The target is a ureidoglycolate hydrolase from Acidimicrobiia, with this sequence: MSTDPVGVRRLPVERLDRTAFEPFGAVIAPETADSPNLNRAANNLGYLWVQKELEFPGRAYMCSLRYYYRGNRCEFVQKHPASTITLITLGMYPAAFVVVPDVDGRPDVDAARAFLLTGGTGVVINRGTWVRYAYPLGAYADFAYVTQRVDPATANTTDDVVRVNLDSELGFVFDLEFAPPADDDYQLGPSGAVVAGPPHNPPGE

Its site spans strands and loops, mixing aromatic residues such as Tyr67, Tyr68, Tyr69 and Phe76 with the positively charged Arg66, Arg70, Arg132 and Arg163.

The starting design is a 72-residue minibinder: SFRALYDELAEIRATFDLTPPQRELLDHIIRVAERLANGEPVPEADPDEGLLTSAQLRRNQEGVIAYLRARQ

Predicted complex (target, then binder):
């Protein structure tokens, strides 16, 4: 085994919370009539909705995306200066993701946070926010993914994607601290409260 | 080396009592490890607009091995 001289910074994985996430974007999840996040003027004809404006300089792509388990080390972050990013679970398996504020064109790594996406939830991440997703807690997790042109098969590295390799450029990686193993089988509702339901993709099923 | 990682993944595939999701993970990772060990391109790119470096790929493969061993 090779031991690279790369520092490790611990990053706790937080429950997804609309207030805590607000600097980075919006949580997209089922709502009830009593939710403080509703646009109450629009929720009166047999539906409830919360909206977030998506921003793209041109056409957007939507695709299905499966991430396989990849450990818990975040080795780079990247940003889309001109596009929002949407990531919504397509199933019940949870995954963590990383967001980092942009300060003067660089990731403010001391302000990095990690959050847990659970089944039936999603996020819209503001344009220009540094991101790394996703880290399934089990074998894999599935998503609908929306952004502008993130297709390496048809494009060069575009001007609208900027990457910082934390390991090689800054000398460290984030170590995502998942819940303790006994907590791997608990379930989170759309509001971040613990609820009964199908387990997330637990280790070892 | 990627050859050593491939060999270990193949042994795990052959000897561990895996759940169906764990088998799917492992079959995917074995295919990637085999291509890397043979010096072949990996056809799928990370949707975040880039291929992982060799160091990142190795750590990812080692993480999968650790995950499966911890759940045995």
């Amino acid at each position: 085994m090779s031991t690279d001289p790369v520092g490790v910074r611990r990053l706790p994985v937080e429950r997804l919370d609309r207030t805590a996430f607000e600097p980075f974007g919006a949580v997209i999840a089922p709502e009830t009539a009593d939710s403080p996040n509703l646009n109450r003027a629009a929720n009166n004809l047999g539906y409830l909705w919360v909206q977030k404006e998506l921003e793209f300089p041109g056409r957007a792509y939507m695709c299905s995306l499966r991430y396989y388990y990849r450990g818990n080390r975040c080795e780079f972050v990247q940003k889309h200066p001109a596009s929002t990013i949407t990531l919504i679970t397509l199933g019940m398996y949870p995954a963590a993701f990383v967001v980092v504020p942009d300060v003067d064109g660089r990731p403010d790594v001391d302000a990095a946070r990690a959050f847990l996406l659970t089944g039936g939830t999603g996020v819209v991440i503001n344009r220009g926010t540094w991101v790394r997703y996703a880290y399934p807690l089990g074998a894999y997790a599935d998503f609908a993914y929306v952004t502008q042109r993130v297709d390496p098969a048809t494009a060069n590295t575009t001007d609208d994607v900027v990457r910082v390799n934390l390991d090689s450029e800054l000398g460290f990686v984030f170590d995502l601290e998942f819940a303790p193993p006994a907590d791997d089988d608990y379930q989170l509702g759309p509001s971040g409260a613990v609820v009964a339901g199908p387990p997330h993709n637990p280790p070892g099923e | 080396s990627f050859r050593a990682l491939y060999d270990e993944l193949a042994e795990i595939r052959a000897t561990f009592d895996l759940t169906p999701p764990q088998r799917e993970l492992l079959d995917h990772i074995i295919r990637v490890a085999e291509r890397l060990a043979n010096g072949e391109p990996v056809p799928e790119a990370d949707p975040d607009e880039g291929l992982l470096t060799s160091a990142q790929l190795r750590r990812n493969q080692e993480g999968v091995i650790a995950y499966l061993r911890a759940r045995q």

All structures and outcomes here are computed predictions, not measurements. Each round makes replacements in the binder and is compared with the template, the best design so far.

Q: How does D46N+L51P affect predicted recognition of the target?

A: It improves, and the variant becomes the template. Loop residue Asp46 formed a salt bridge with target Arg70, whereas neutral Asn46 packs against target Tyr67. Pro51 keeps Leu51's backbone hydrogen bond to target Arg163. Binder Glu49 now pairs with Arg70, perhaps making the old charge dispensable.

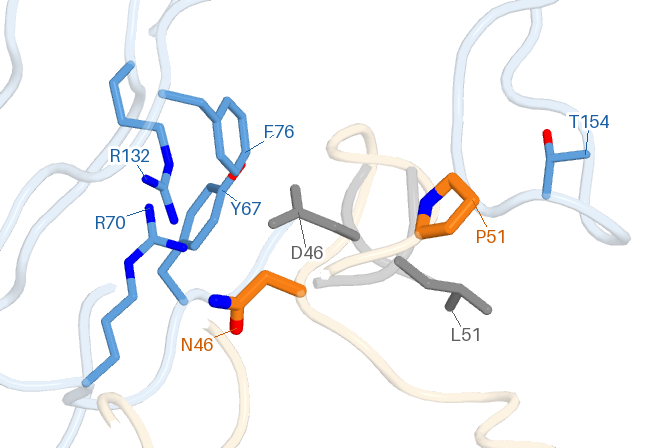
D46N+L51P near target Tyr67, Arg70 and Phe76, with old side chains gray, new ones orange and target residues blue. Dashes in these pictures mark polar contacts in a single prediction; only those that persist from model to model count as bonds in the text.

Q: What happens to predicted affinity with L25F+R58M?

A: It falls sharply, and no reliable pose emerges. In helix 2, binder Leu25 nestles against target Tyr68, Tyr69 and Ala139, where a phenyl ring may not fit. Binder Arg58, in helix 3, has no lasting contact.

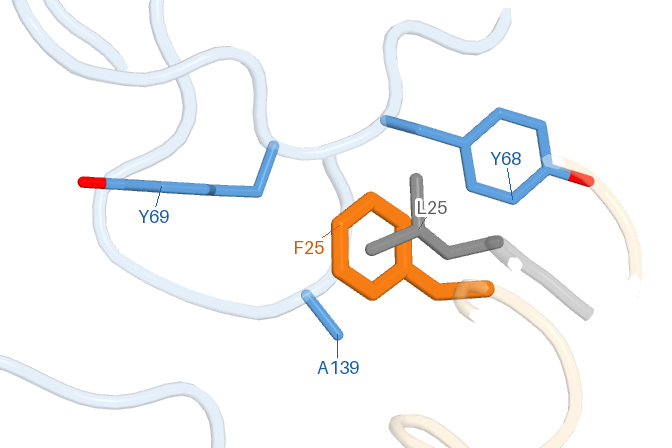
L25F beside target Tyr68, Tyr69 and Ala139.

Q: What would you expect from D48Q+V64W?

A: Expect much weaker binding, with no dependable placement. The binder's loop residue Asp48 hydrogen-bonds to target Gln78 through its backbone, and also to Tyr145, while its Val64 rests on target Tyr69. Both replacements are larger and could crowd these contacts.

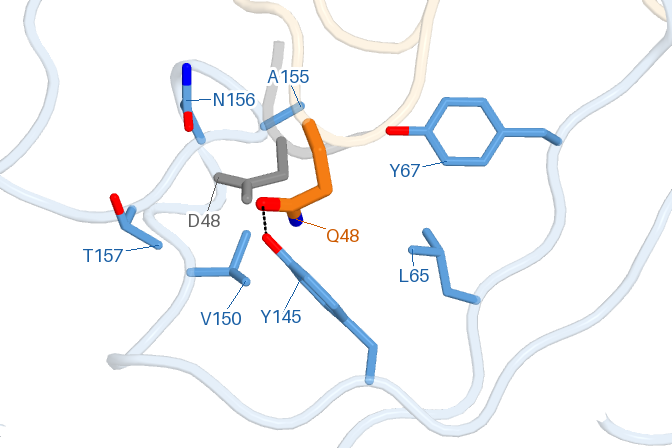
D48Q near target Leu65, Tyr67 and Tyr145.

Q: How is recognition affected by P21N+P47I+D48A+E62K?

A: It suffers badly in the prediction, which cannot settle on a pose. Binder Pro21 packs on target Tyr140, while binder Pro47 and Glu62 make little or no contact. Losing Asp48's carboxylate may matter, as may losing two rigid prolines.

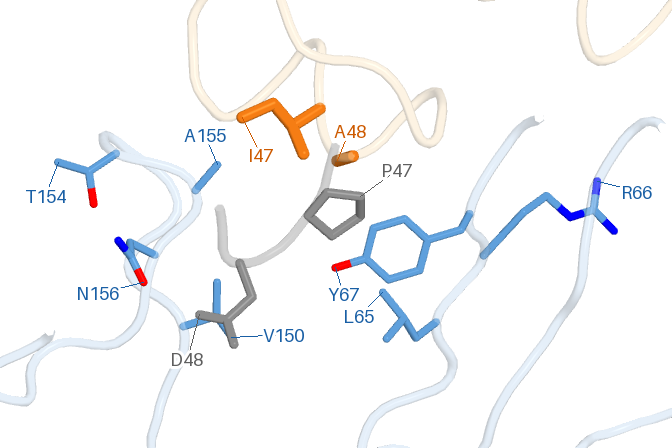
D48A+P47I overlaid on the template's pose, near target Leu65, Arg66 and Tyr67.

Q: Where does affinity go with E49K+Y67R?

A: Predicted affinity plunges, and docking becomes uncertain. The binder's loop residue Glu49 forms salt bridges with target Arg70 and Arg132, which would probably repel lysine. The replacement at 67 also removes a helix 3 ring lying against target Tyr69, Gly138 and Ala139.

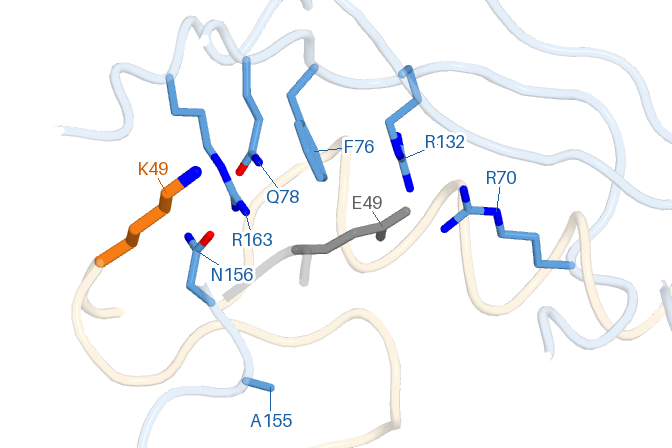
E49K overlaid on the template's pose, near target Arg70, Phe76 and Arg132.

Q: What should we expect of E24Q+L25Y+N46S+Y67F?

A: Expect far weaker binding and no trustworthy pose. Binder Glu24, in helix 2, loses the charge that pairs with target Arg66, position 25 grows and position 46 shrinks. Binder Tyr67 loses its hydroxyl, the likely donor to target Ala139's backbone. Any of these could contribute.

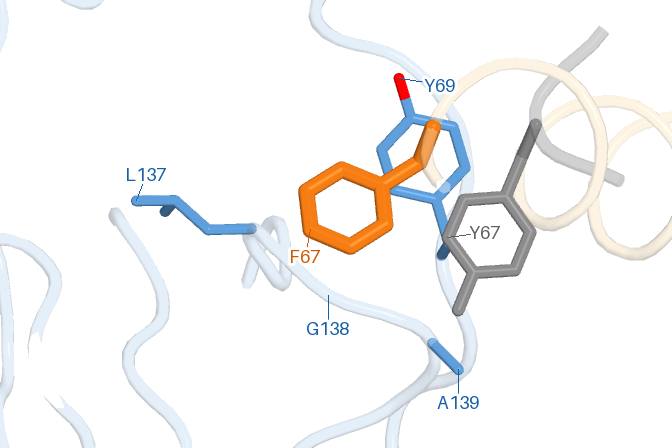
Y67F beside target Tyr69, Gly138 and Ala139.

Q: What does E24V+H28G+E49A+L52V do to recognition?

A: Predicted recognition collapses, leaving placement unresolved. Two acids that paired with target arginines disappear. Binder His28 and Leu52, which pack on target Tyr68 and Phe76 respectively, are cut back, and glycine may also loosen helix 2.

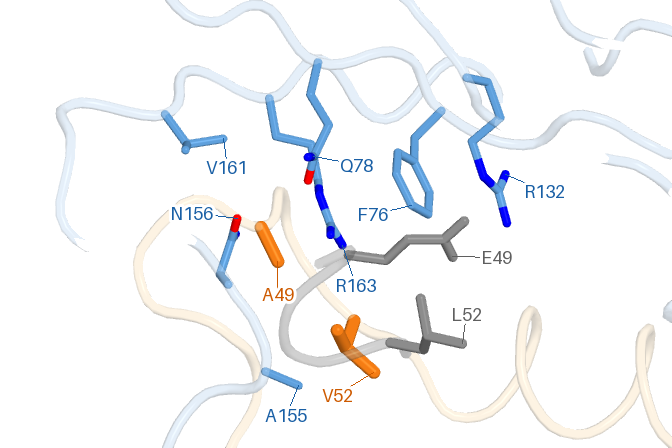
E49A+L52V overlaid on the template's pose, near target Phe76, Arg132 and Arg163.

Q: What happens to affinity with G50N+Q56N+N60Q+E62T?

A: It is predicted to drop steeply, with no convincing complex. In helix 3, binder Gln56 hydrogen-bonds to target Asn165 and binder Asn60 touches target Arg70, so changing their reach may misplace them. Binder Gly50 only grazes the target but may give its loop needed flexibility.

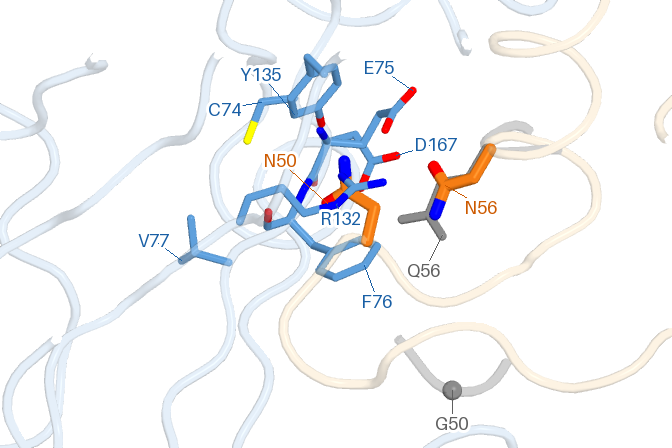
G50N+Q56N overlaid on the template's pose, near target Glu75, Phe76 and Asp167.

Q: What would you expect if N46K+R58P were applied?

A: Expect much weaker binding, without a clear pose. Lysine replaces the small amide packed on target Tyr67 and brings positive charge toward an arginine-rich site. Proline could also disrupt the binder's helix 3.

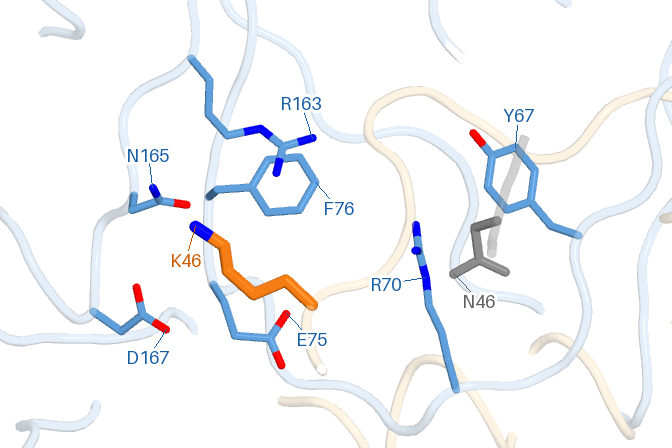
N46K overlaid on the template's pose, near target Tyr67 and Arg70.

Q: How well is the target recognised after P21F+D48T?

A: Far worse, by prediction, and the binder finds no firm position. A large ring replaces the compact proline against target Tyr140. Branched, neutral threonine may fit poorly where binder Asp48 met target His80 and Tyr145.

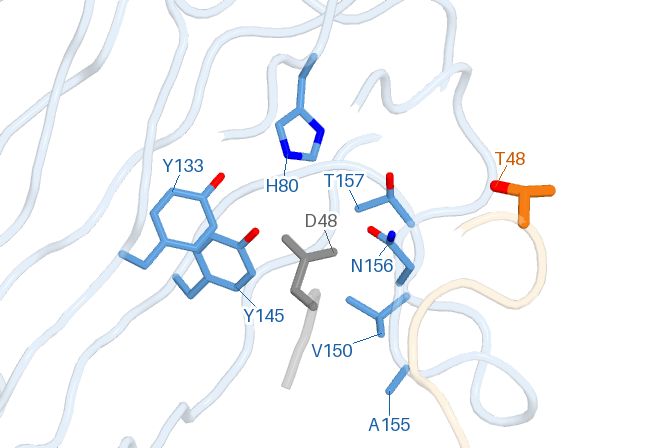
D48T overlaid on the template's pose, near target His80, Tyr133 and Tyr145.

Q: How does affinity respond to E49Q+R58T?

A: Computed affinity falls heavily, and the pose is unreliable. Glutamine keeps glutamate's shape but cannot form its salt bridges with target Arg70 and Arg132. That suggests charge matters, although threonine at 58 could also weaken the binder's helix.

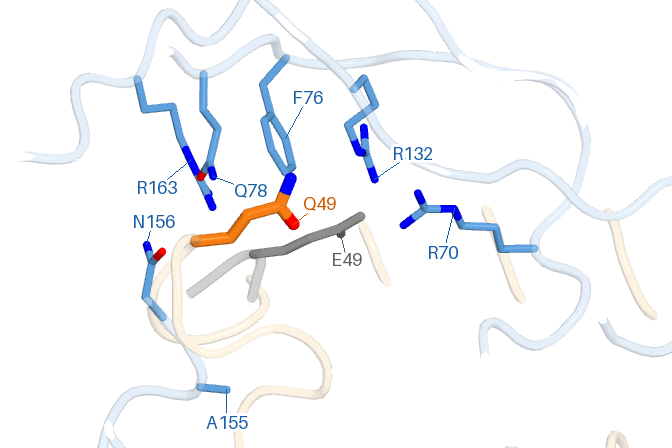
E49Q overlaid on the template's pose, near target Arg70 and Arg132.

Q: What is the expectation for Q22D+E24Q+E49M+E62A?

A: Expect far weaker binding, with no settled arrangement. Binder positions 22 and 62 have little or no target contact. The likelier cause is neutralising binder Glu24 and Glu49, which together engaged target Arg66, Arg70 and Arg132.

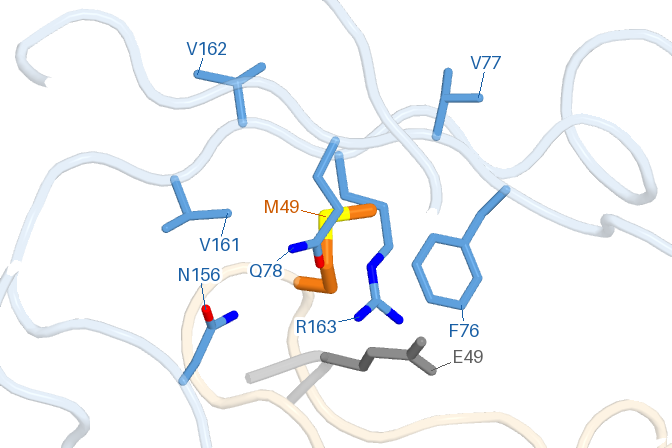
E49M overlaid on the template's pose, near target Phe76, Gln78 and Arg163.

Q: What is the effect of T19V+L25F on recognition?

A: Predicted recognition suffers greatly, and no credible pose appears. The binder's loop residue Thr19 has no steady contact. Phenylalanine at 25 has now fared badly with two different partners, suggesting crowding against target Tyr68 and Tyr69, though it is never tested alone.

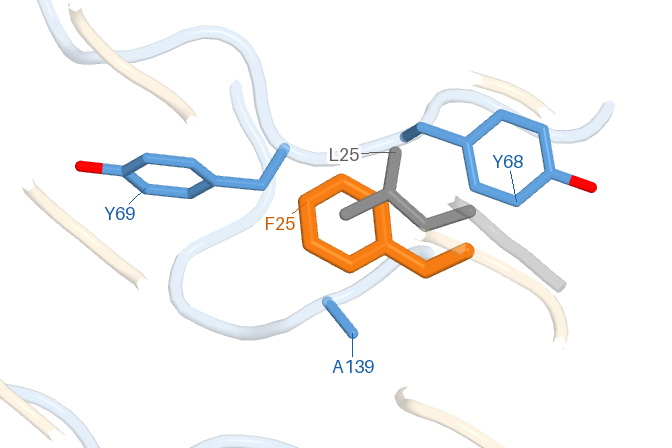
L25F beside target Tyr68, Tyr69 and Ala139.

Q: What happens to affinity when N46L+D48I+E49Y+Y67F is introduced?

A: Predicted affinity tumbles, and placement is doubtful. Three polar residues in the binder's loop become more hydrophobic, probably a poor match for target Tyr145, Arg70 and Arg132. The binder's hydroxyl near target Ala139 goes too.

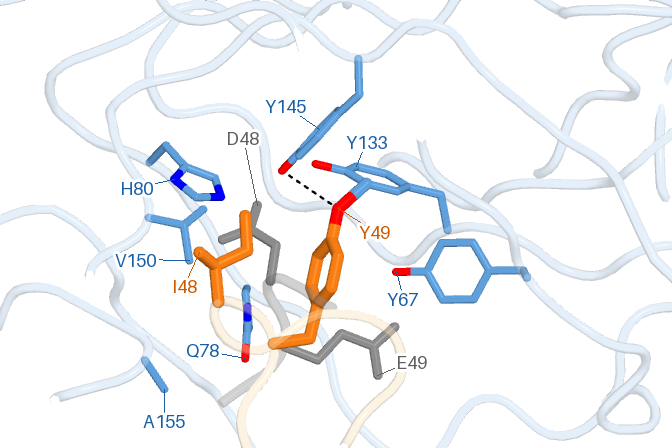
E49Y+D48I near target Tyr67, His80 and Tyr145.

Q: What would you expect with E49Y+R58L?

A: Expect much weaker binding and no secure pose. Tyrosine puts a bulky, neutral ring where an acid bridged two target arginines. That is the plausible cause, although an indirect effect of losing binder Arg58 remains possible.

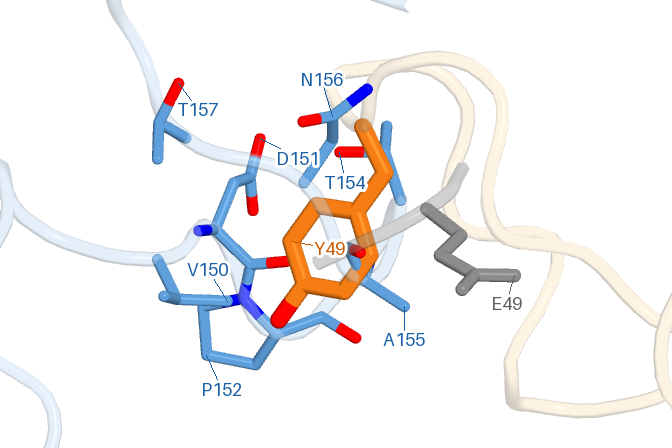
E49Y overlaid on the template's pose, near target Val150, Ala155 and Asn156.

Q: How does recognition change with E49D+T53S+N60E+G63A?

A: Predicted recognition improves greatly, giving a new template. Binder Asp49 keeps the salt bridge to target Arg132 and the hydrogen bond to target Tyr67, and adds a backbone bond to Arg163. It lets go of target Phe76 and Arg70, but binder Glu60 now forms a salt bridge with Arg70. Giving each arginine its own acid may explain the gain, though no replacement is isolated. Binder Ser53 makes no steady contact, and Ala63 only brushes the target. The pose shifts, costing binder Gln56 its bond to target Asn165 and binder Arg59 its packing on target Glu75.

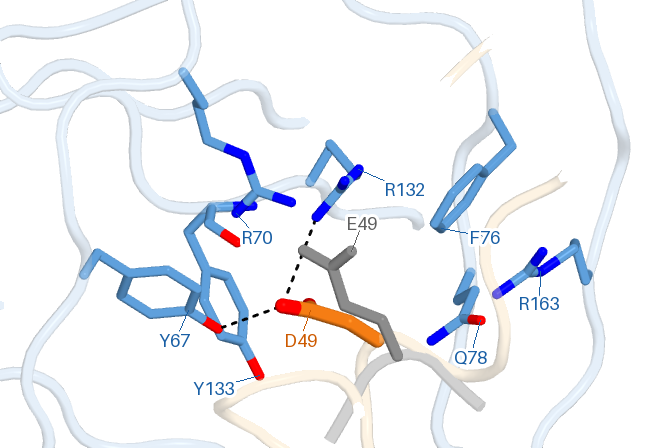
E49D near target Tyr67, Arg70, Arg132 and Arg163.

Q: What becomes of affinity with E44D+Y67V?

A: Predicted affinity falls sharply. Binder position 44 has no steady contact either way. Val67 still touches target Tyr69 but loses the packing on Gly138 and the hydrogen bond to Ala139's backbone, probably the main cost. As the pose shifts, binder Asp48 trades target His80 for Tyr133.

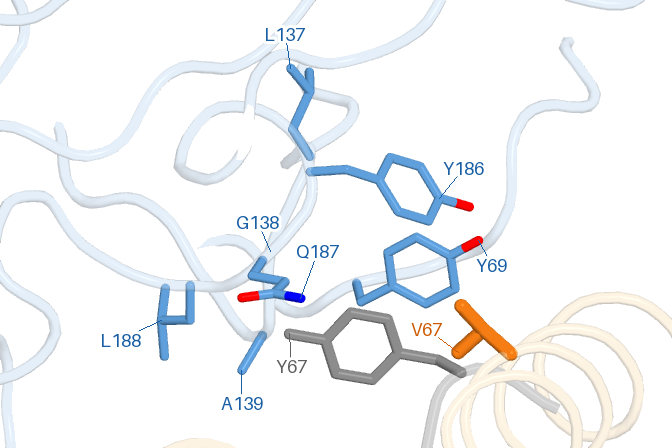
Y67V beside target Tyr69, Gly138 and Ala139.

Q: What would you expect from Q22E+R59Y?

A: Expect stronger binding, and both replacements are kept. In helix 3, binder Arg59 formed salt bridges with target Glu75 and Asp167. Tyr59 instead packs on target Gly71 and Arg73 and hydrogen-bonds to Asn72, including its backbone, so a polar ring seems to suit this loop. Binder position 22 still only skims target Ala139. The pose shifts, bringing binder Pro21 onto target Tyr140 and letting binder Gln56 bond to target Arg73's backbone.

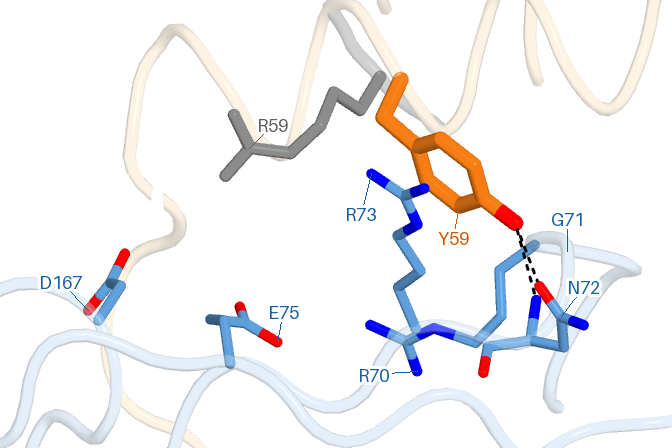
R59Y near target Gly71, Asn72, Arg73 and Glu75.

The best design overall carries Q22E+D46N+E49D+L51P+T53S+R59Y+N60E+G63A. It is predicted to bind far better than the start, with a confidently modelled interface: SFRALYDELAEIRATFDLTPPERELLDHIIRVAERLANGEPVPEANPDDGPLSSAQLRYEQEAVIAYLRARQ

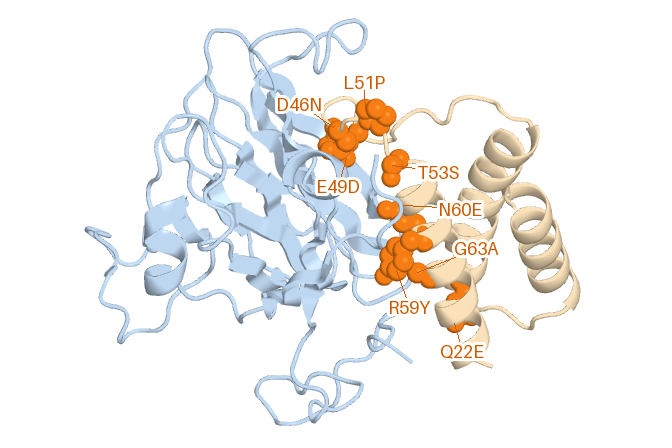
The final complex, with the target pale blue, the binder pale orange and side chains that differ from the start as orange spheres.

The predictions favor acids at binder positions 24, 49 and 60, facing target Arg66, Arg132 and Arg70 respectively. In the binder's loop, they favor small polar residues, with Asn46 bonding to target Tyr67 and Asp48 to Tyr145, while the backbone of Gly50 and Pro51 holds target Arg163.

Against the target's Tyr68, Tyr69 and Tyr140, they favor the modestly sized binder residues Pro21, Leu25, His28 and Val64. Tyrosines at binder positions 59 and 67 combine packing with hydrogen bonds to the target's loops, supported by binder Gln56.

Since replacements always came in groups, the cautions are inferences: avoid removing the negative charge at 24, 48 or 49, adding positive charge to the binder's central loop, placing rings at 25, or giving up the tyrosine at 67.